The target is the protein-export protein SecB from Bacillus.

Target sequence: MKAILQFVDYKVLNTVYKHNPALDDKEFEELNPEFEVTLRLTKEDHAFIKLSIEFGDKKVQETSLYVYAQIAGLFEFESEEEISNENKKELLQVNGLAILYPYIRSLVTDLTSKGSNEGVILPTVNISEMLRNELSKEDKPFNISNQQD

Starting binder: SDREKRAMRIFLDLLEEILAAFAEDDDDDDDIEELEEVLFDIIDAMFDDPDLRSIYREYPKSDGGDPRDLAEALIAKLKEKLAN

A model of the two together, with the target as the first chain:
Amino acid sequence: MKAILQFVDYKVLNTVYKHNPALDDKEFEELNPEFEVTLRLTKEDHAFIKLSIEFGDKKVQETSLYVYAQIAGLFEFESEEEISNENKKELLQVNGLAILYPYIRSLVTDLTSKGSNEGVILPTVNISEMLRNELSKEDKPFNISNQQD
Amino acid sequence: SDREKRAMRIFLDLLEEILAAFAEDDDDDDDIEELEEVLFDIIDAMFDDPDLRSIYREYPKSDGGDPRDLAEALIAKLKEKLAN
Repeated sequence: MKAILQFVDYKVLNTVYKHNPALDDKEFEELNPEFEVTLRLTKEDHAFIKLSIEFGDKKVQETSLYVYAQIAGLFEFESEEEISNENKKELLQVNGLAILYPYIRSLVTDLTSKGSNEGVILPTVNISEMLRNELSKEDKPFNISNQQD
Repeated sequence: SDREKRAMRIFLDLLEEILAAFAEDDDDDDDIEELEEVLFDIIDAMFDDPDLRSIYREYPKSDGGDPRDLAEALIAKLKEKLAN
């Protein structure tokens, strides 16, 4: 039995890692972590999520660590019943991000563990709550074409 | 593989929808810029395919290239690959 939202693949799009060994490490919350997300859904029930995380000082002058990581997930919906566009958006927003988040979490840990410090483990966050904040900043529909709520 | 073909179909659908959105884009310049951003997000996800990467590499982005031409070229290549 398959779930309605199917995870097809993911790709690592970009990574940046910088370390300054002259500085003391800070707690993750002091690194000002910022997530960004883009969600797209087609009329053919295919979907795309781009997820990025950025934390630390880019010049590693204020923090010992800087990380940027960006991945994309590819999804499709499978259902015998018609699902409203609003429900598809909610499933992608909640379930799609929950599926994709562990991959960027693992990537960040891998980058930071092989660098110079103990690996950074991204916290268990309410990623759906963060998504709602980011989507409230966007005026664009989830669908690329004219399917609007 | 089967997974690769599923991913190519998703990219194809995304590109076809963004191409259609460009045809409807007469509202203002902000809509056009946002559609270009979505297009390049999609392209970033495809970068591990060398044929698609080479099409993007030859696109004259800084010389006022038409993103519709890029989308059409990528669509044509994806259809070719899916026909195998």

All structures and outcomes here were computed rather than measured, so real binding may differ.

## Mutant 1: R6H, D48Q

Both substitutions replaced salt-bridging residues: binder R6 paired with target E76 and lay against V8, while binder D48 paired with target K11. The result was a large predicted loss, with no reliable binding mode. Histidine and glutamine are mostly uncharged, so both ion pairs were probably sacrificed.

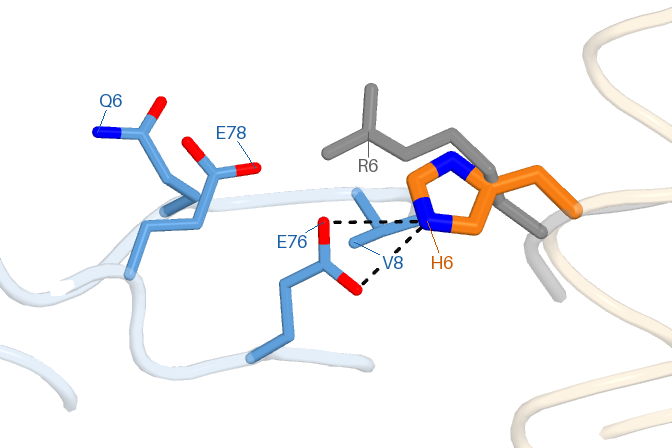
R6H near target V8 and E76, with the old side chain gray, the new one orange and target residues blue. Each close-up shows one of several predicted models, with close polar atoms joined by dashes; only those that persist from model to model count as bonds in the text.

## Mutant 2: R9K, L14N, A21K, E24W

On the binder's first helix, R9 grazed target H46, L14 sat against T42, F48 and I144, A21 touched I144, and E24 hydrogen-bonded to N146. Predicted affinity was far lower, and the model could not place the binder confidently. Polar asparagine at a largely hydrophobic contact is one plausible cause.

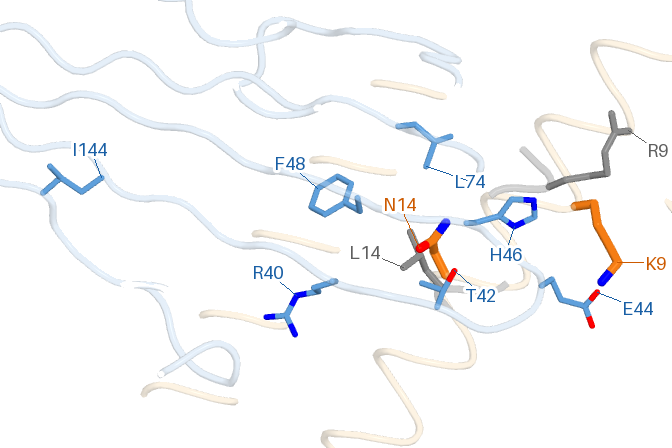
L14N and R9K near target T42, H46, F48 and I144.

## Mutant 3: I10Q, L14M, E24D, D41S

Binder I10 rested on target V8, H46 and L74, and binder D41 formed a salt bridge with target K50. Both changed along with L14 and E24. This mutant badly underperformed in silico and had no dependable pose. Making position 10 polar and uncharging position 41 could each have hurt.

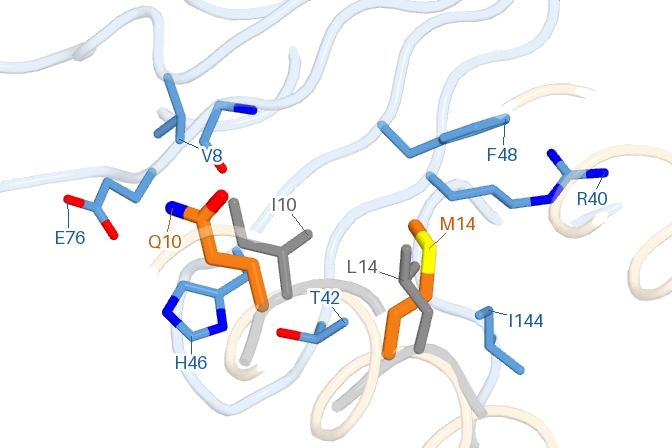
I10Q and L14M overlaid on the earlier design's pose, near target V8, H46 and F48.

## Mutant 4: A7E, I10V, E17I, D48G

Binder A7 brushed target V8 and L74, while binder E17 touched T42, K43 and I144 and hydrogen-bonded to the K43 backbone. With I10 and D48 also replaced, the set was predicted to destabilize the complex severely. No convincing pose emerged. Isoleucine's side chain cannot hydrogen-bond and glycine cannot pair with target K11, which may both have mattered.

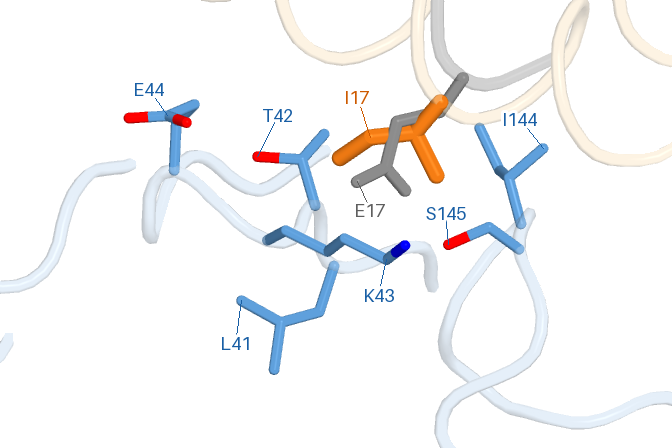
E17I overlaid on the earlier design's pose, near target T42, K43 and I144.

## Mutant 5: A7L, I18F

Two binder side chains grew: A7, at the edge of target V8 and L74, and I18, which leaned on target I144. Predicted affinity was lower. The binder's placement was uncertain, so contacts cannot show which substitution was responsible.

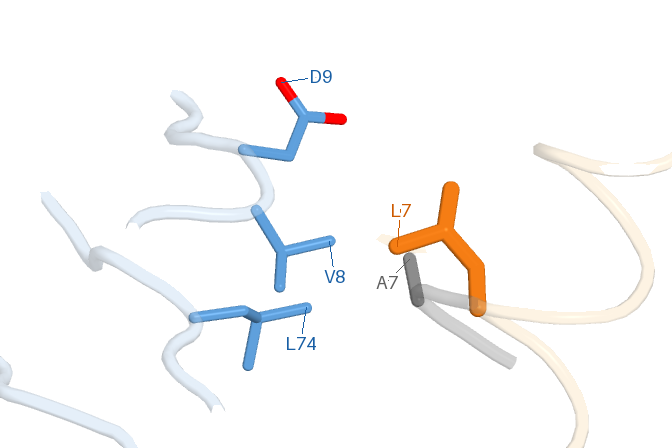
A7L near target V8, D9 and L74.

## Mutant 6: R6Y, D13E

Binder D13 lay against target T42, E44 and H46, hydrogen-bonding to the histidine. It was lengthened, while binder R6, the partner of target E76, became aromatic. A large predicted loss followed, without a trustworthy pose. Tyrosine cannot keep the salt bridge, and glutamate may overshoot H46.

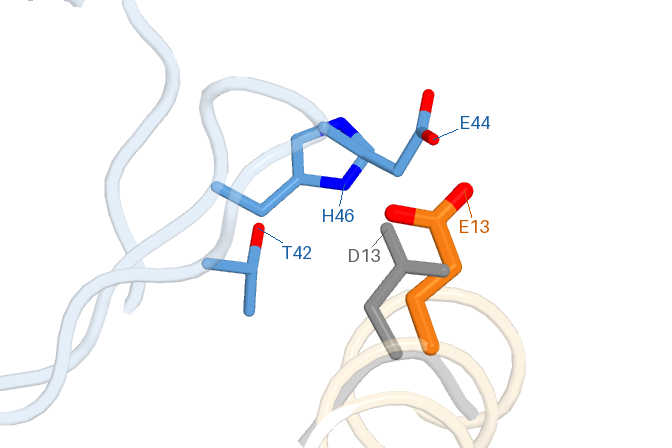
D13E near target T42, E44 and H46.

## Mutant 7: R6W, A21V, E24L, E34W

Hydrophobic residues replaced binder R6, A21 and E24, whose target partners included E76, I144 and N146 respectively, and E34, which had no stable contact. The mutant fell far behind the running best in silico, and its docking was unresolved. Giving up the polar interactions at 6 and 24 may have contributed.

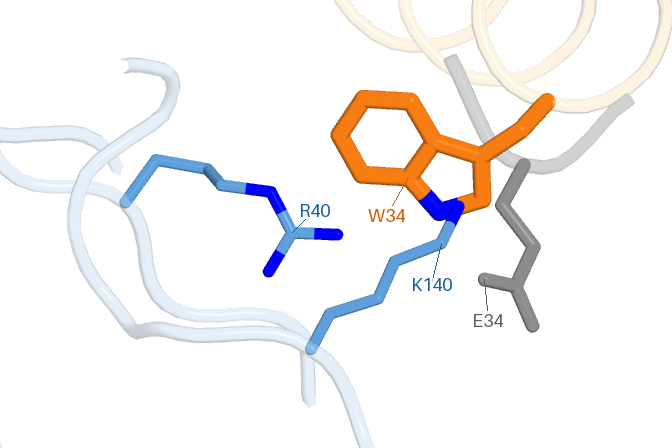
E34W overlaid on the earlier design's pose, near target R40 and K140.

## Mutant 8: D26T, V38E

Binder D26 was a loop residue with no lasting target contact, and V38, on the second helix, touched target R40 and I144. The pair gave a large predicted gain and became the running best.

The new E38 formed a salt bridge with target R40 and a hydrogen bond to N143. Binder L14 also reached R40, although E17 and I18 let go of I144. Since T26 made no steady contact, giving the target's arginine an acidic partner is the likelier explanation, though it was not tested alone.

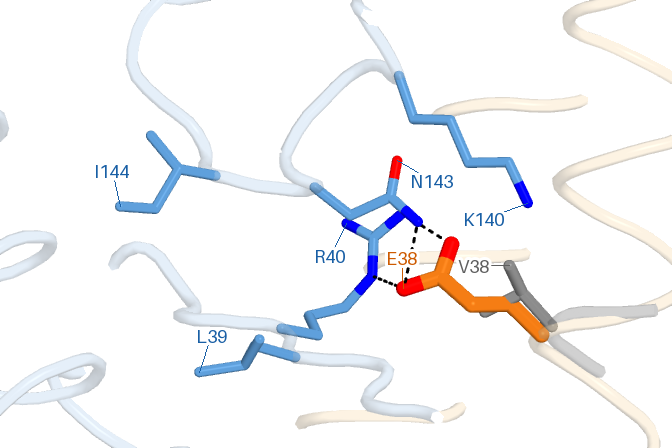
V38E near target R40, K140, N143 and I144.

## Mutant 9: D13E, E17P, E34D

In the running best, binder D13 hydrogen-bonded to target T42 and H46. Binder E17 paired with target R40 and hydrogen-bonded to S145 and the K43 backbone, while E34 had no regular partner. Predicted affinity dropped sharply, leaving no credible pose. Proline would remove those E17 bonds and probably distort the first helix.

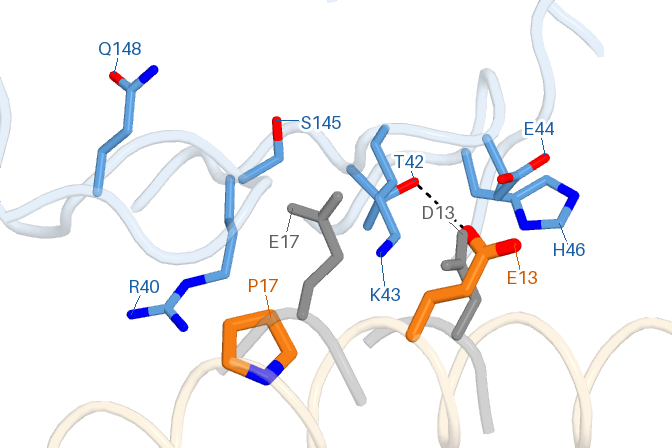
D13E and E17P near target R40, T42, K43, H46 and S145.

## Mutant 10: I18L, L39I, P67K, R68E

Of these binder residues, only I18 consistently touched the target, at R40. The mutant underperformed in silico. L18 lost that contact and the binder shifted, gaining contacts with target F48, A72 and K11. However, binder E38, D41 and D48 lost their packing against target R40, K50 and K11 respectively, which may have outweighed the additions.

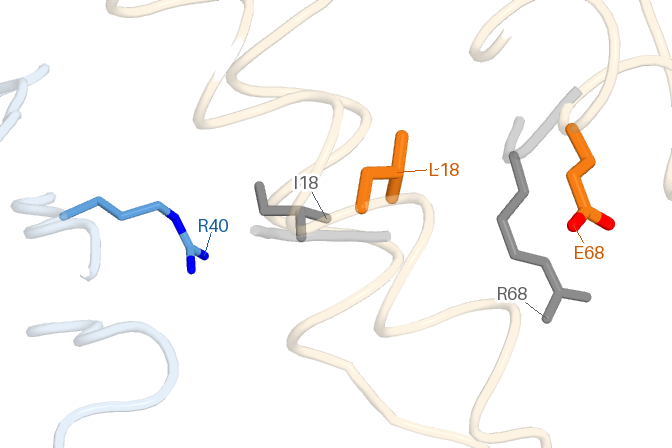
I18L and R68E, with target R40.

## Mutant 11: F11L, L14F, D27M

Binder F11 touched target L74, L14 lay against R40, T42 and F48, and loop residue D27 had no persistent contact. Together the substitutions were predicted to stabilize the complex, and all were carried forward.

L11 still reached target L74, and M27 stayed free. F14 kept the leucine's partners and added target L41, H46 and A47, suggesting that a broad ring covers this strand surface better. Binder D41 also gained a salt bridge to target R40, while E17 lost its bond to S145.

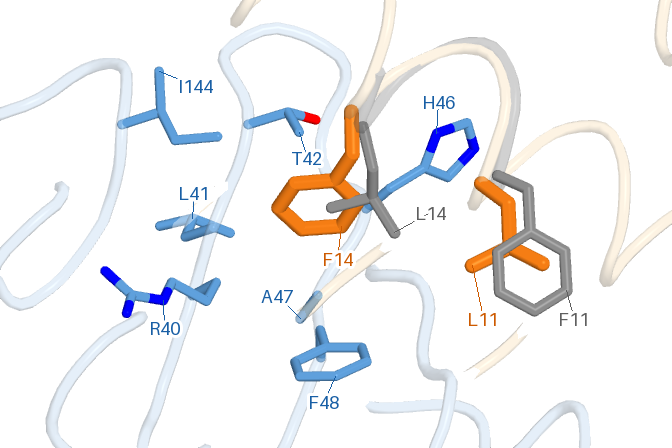
L14F and F11L, with target R40, L41, T42, H46, A47 and F48.

## Mutant 12: D13S, A21I, R68E, K77F

Binder D13 was still hydrogen-bonded to target T42 and H46, whereas A21, R68 and K77 had no steady partners. This combination outperformed the running best in silico and replaced it.

S13 preserved both hydrogen bonds without placing a negative charge beside target E44, and I21 reached target I144. Either could have helped, while E68 and F77 remained off the interface. The pose shifted too, bringing binder M27 onto target P141 and moving E17 toward I144 and S145.

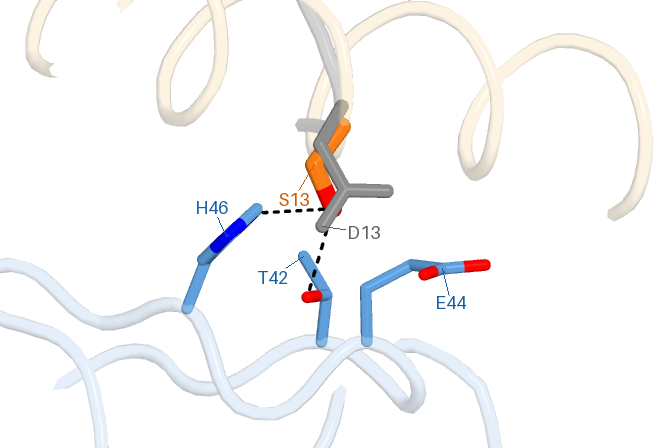
D13S near target T42, E44 and H46.

## Mutant 13: F14V, E58A, P60E, N84Q

Binder F14 now spanned target R40 to T42, H46 to F48, and I144. The other three positions were off the interface. The outcome was a predicted loss. V14 only skimmed target R40, T42 and F48, and the binder moved, pulling E17 off K43, I144 and S145. Valine was probably too small to fill the site.

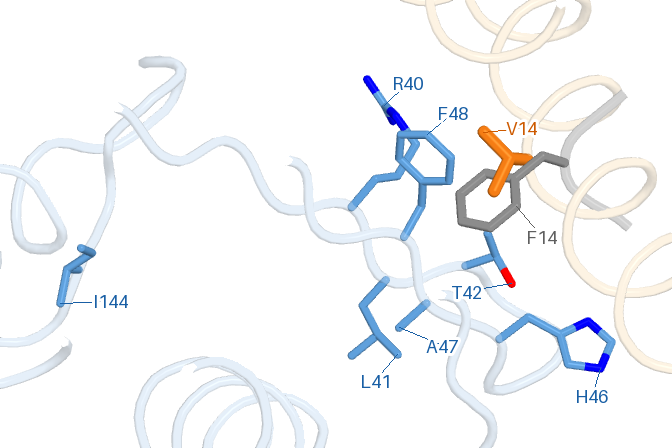
F14V near target R40, T42, H46, F48 and I144.

## Mutant 14: I18L, D63G, E72R

None of these binder residues had a stable target contact at this stage. Predicted affinity was essentially unchanged, and the running best was kept. The replacements made no steady contacts either, and changes elsewhere seem to have balanced out: binder M46 gained target L74, for example, as I42 lost it.

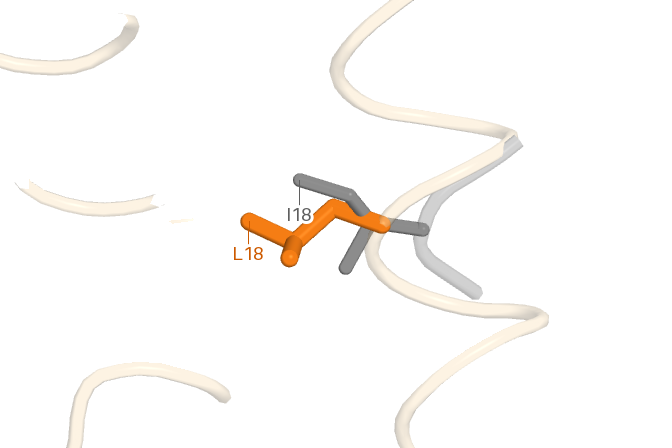
I18L, with no target residue close enough to draw.

## Mutant 15: R6K, A7F, R9Y, S13T

Binder R6 held its salt bridge to target E76, and S13 its hydrogen bonds to T42 and H46. Binder A7 lightly touched target V8, D9 and L74, and R9 brushed H46. The predicted loss was large, with no well-defined pose. Even the conservative swaps at 6 and 13 alter geometry, but their effects cannot be separated from those of the new rings.

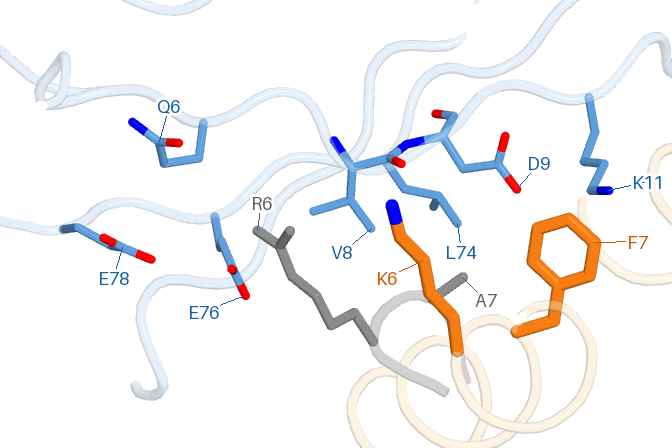
R6K and A7F overlaid on the earlier design's pose, near target V8, D9, L74 and E76.

## Mutant 16: I10L, I21L, E34P

Binder I10 contacted target V8, H46 and L74, I21 contacted I144, and E34 now formed a salt bridge with K140. Changing them was predicted to destabilize the complex greatly, and the binding mode became uncertain. Proline removes that charge and could disrupt the second helix, though the leucines may also have fitted poorly.

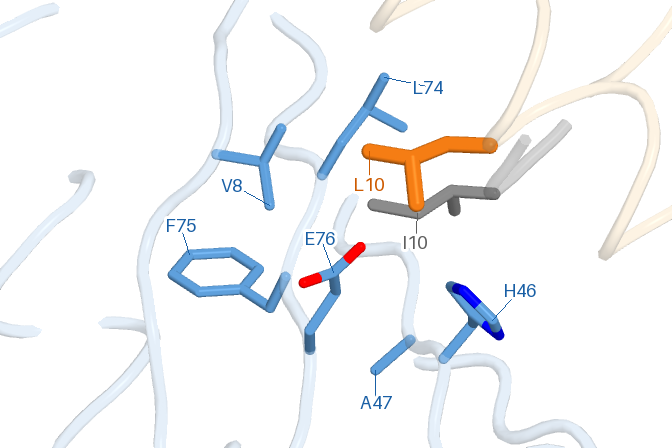
I10L near target V8, H46 and L74.

## Mutant 17: R3W, L35V

Binder R3 formed a salt bridge with target D9, and binder L35 nestled against target R40, F48 and I144. Predicted affinity was much lower, and no pose could be trusted. The likely costs were a lost ion pair and a shorter reach into the hydrophobic patch.

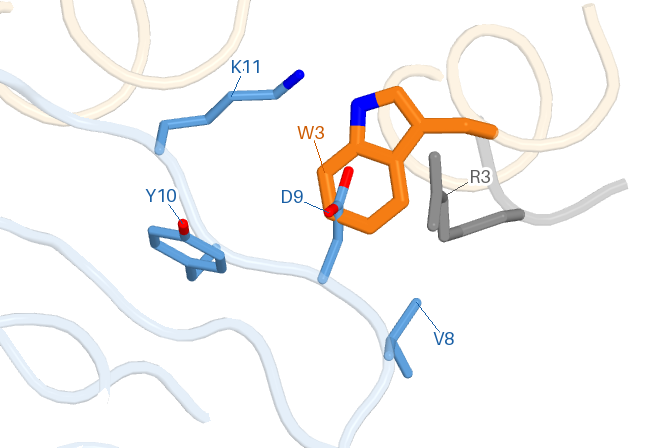
R3W overlaid on the earlier design's pose, near target V8, D9 and K11.

## Mutant 18: A7M, D29E, P60E

Binder A7 made only glancing contact with target V8, D9 and L74, while D29 and P60 had no regular partners. The mutant underperformed heavily in silico and lacked a reliable pose. The old contacts do not explain so large a drop.

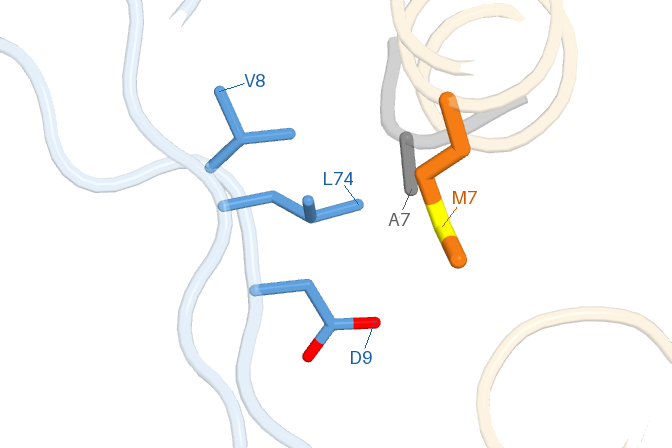
A7M near target V8, D9 and L74.

## Mutant 19: A7M, F22K, E33R

The same substitution at binder A7 was combined with changes at F22 and E33, neither in steady contact with the target. There was no appreciable predicted gain or loss, so the running best stood. M7 settled against target D9, K11 and L74, while binder E38 lost its salt bridge to target K140. Methionine can therefore fit here, suggesting that the previous loss depended on the accompanying substitutions.

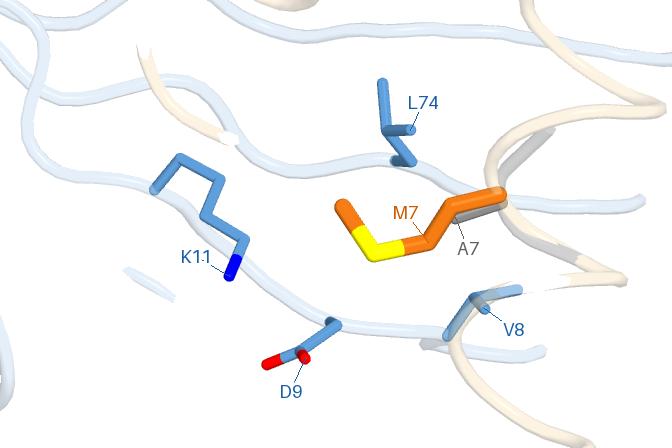
A7M near target V8, D9, K11 and L74.

## What the predictions favor

The best design overall was mutant 12, with far higher predicted affinity than the start and a confidently modelled interface. It carried F11L, D13S, L14F, A21I, D26T, D27M, V38E, R68E and K77F.

Final binder: SDREKRAMRILLSFLEEILAIFAEDTMDDDDIEELEEELFDIIDAMFDDPDLRSIYREYPKSDGGDPEDLAEALIAFLKEKLAN

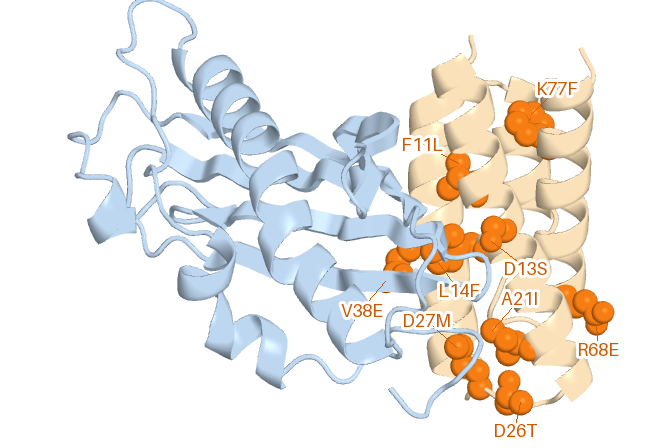
The final complex, with the target pale blue, the binder pale orange and side chains that differ from the start as orange spheres.

Although no substitution was tested alone, the predictions favor a hydrophobic center built around phenylalanine at binder position 14, covering the target's strands near T42, H46 and F48. Around it, binder I10 and I42 cover target L74, L35 and L39 meet F48, and I21 and M27 reach the I144 loop.

At the edges, they favor complementary charges: arginines at binder 3 and 6 for target D9 and E76, and glutamates at 34 and 38 for K140 and, from 38, R40. A small hydrogen-bonding residue at binder 13 suits target T42 and H46, and glutamate at 17 suits S145.

The models argue against small or polar residues at 14, prolines in the contact helices, and removing those salt bridges. Every mutant that changed binder R6 or I10 also showed a large predicted loss, so both are best left as they are.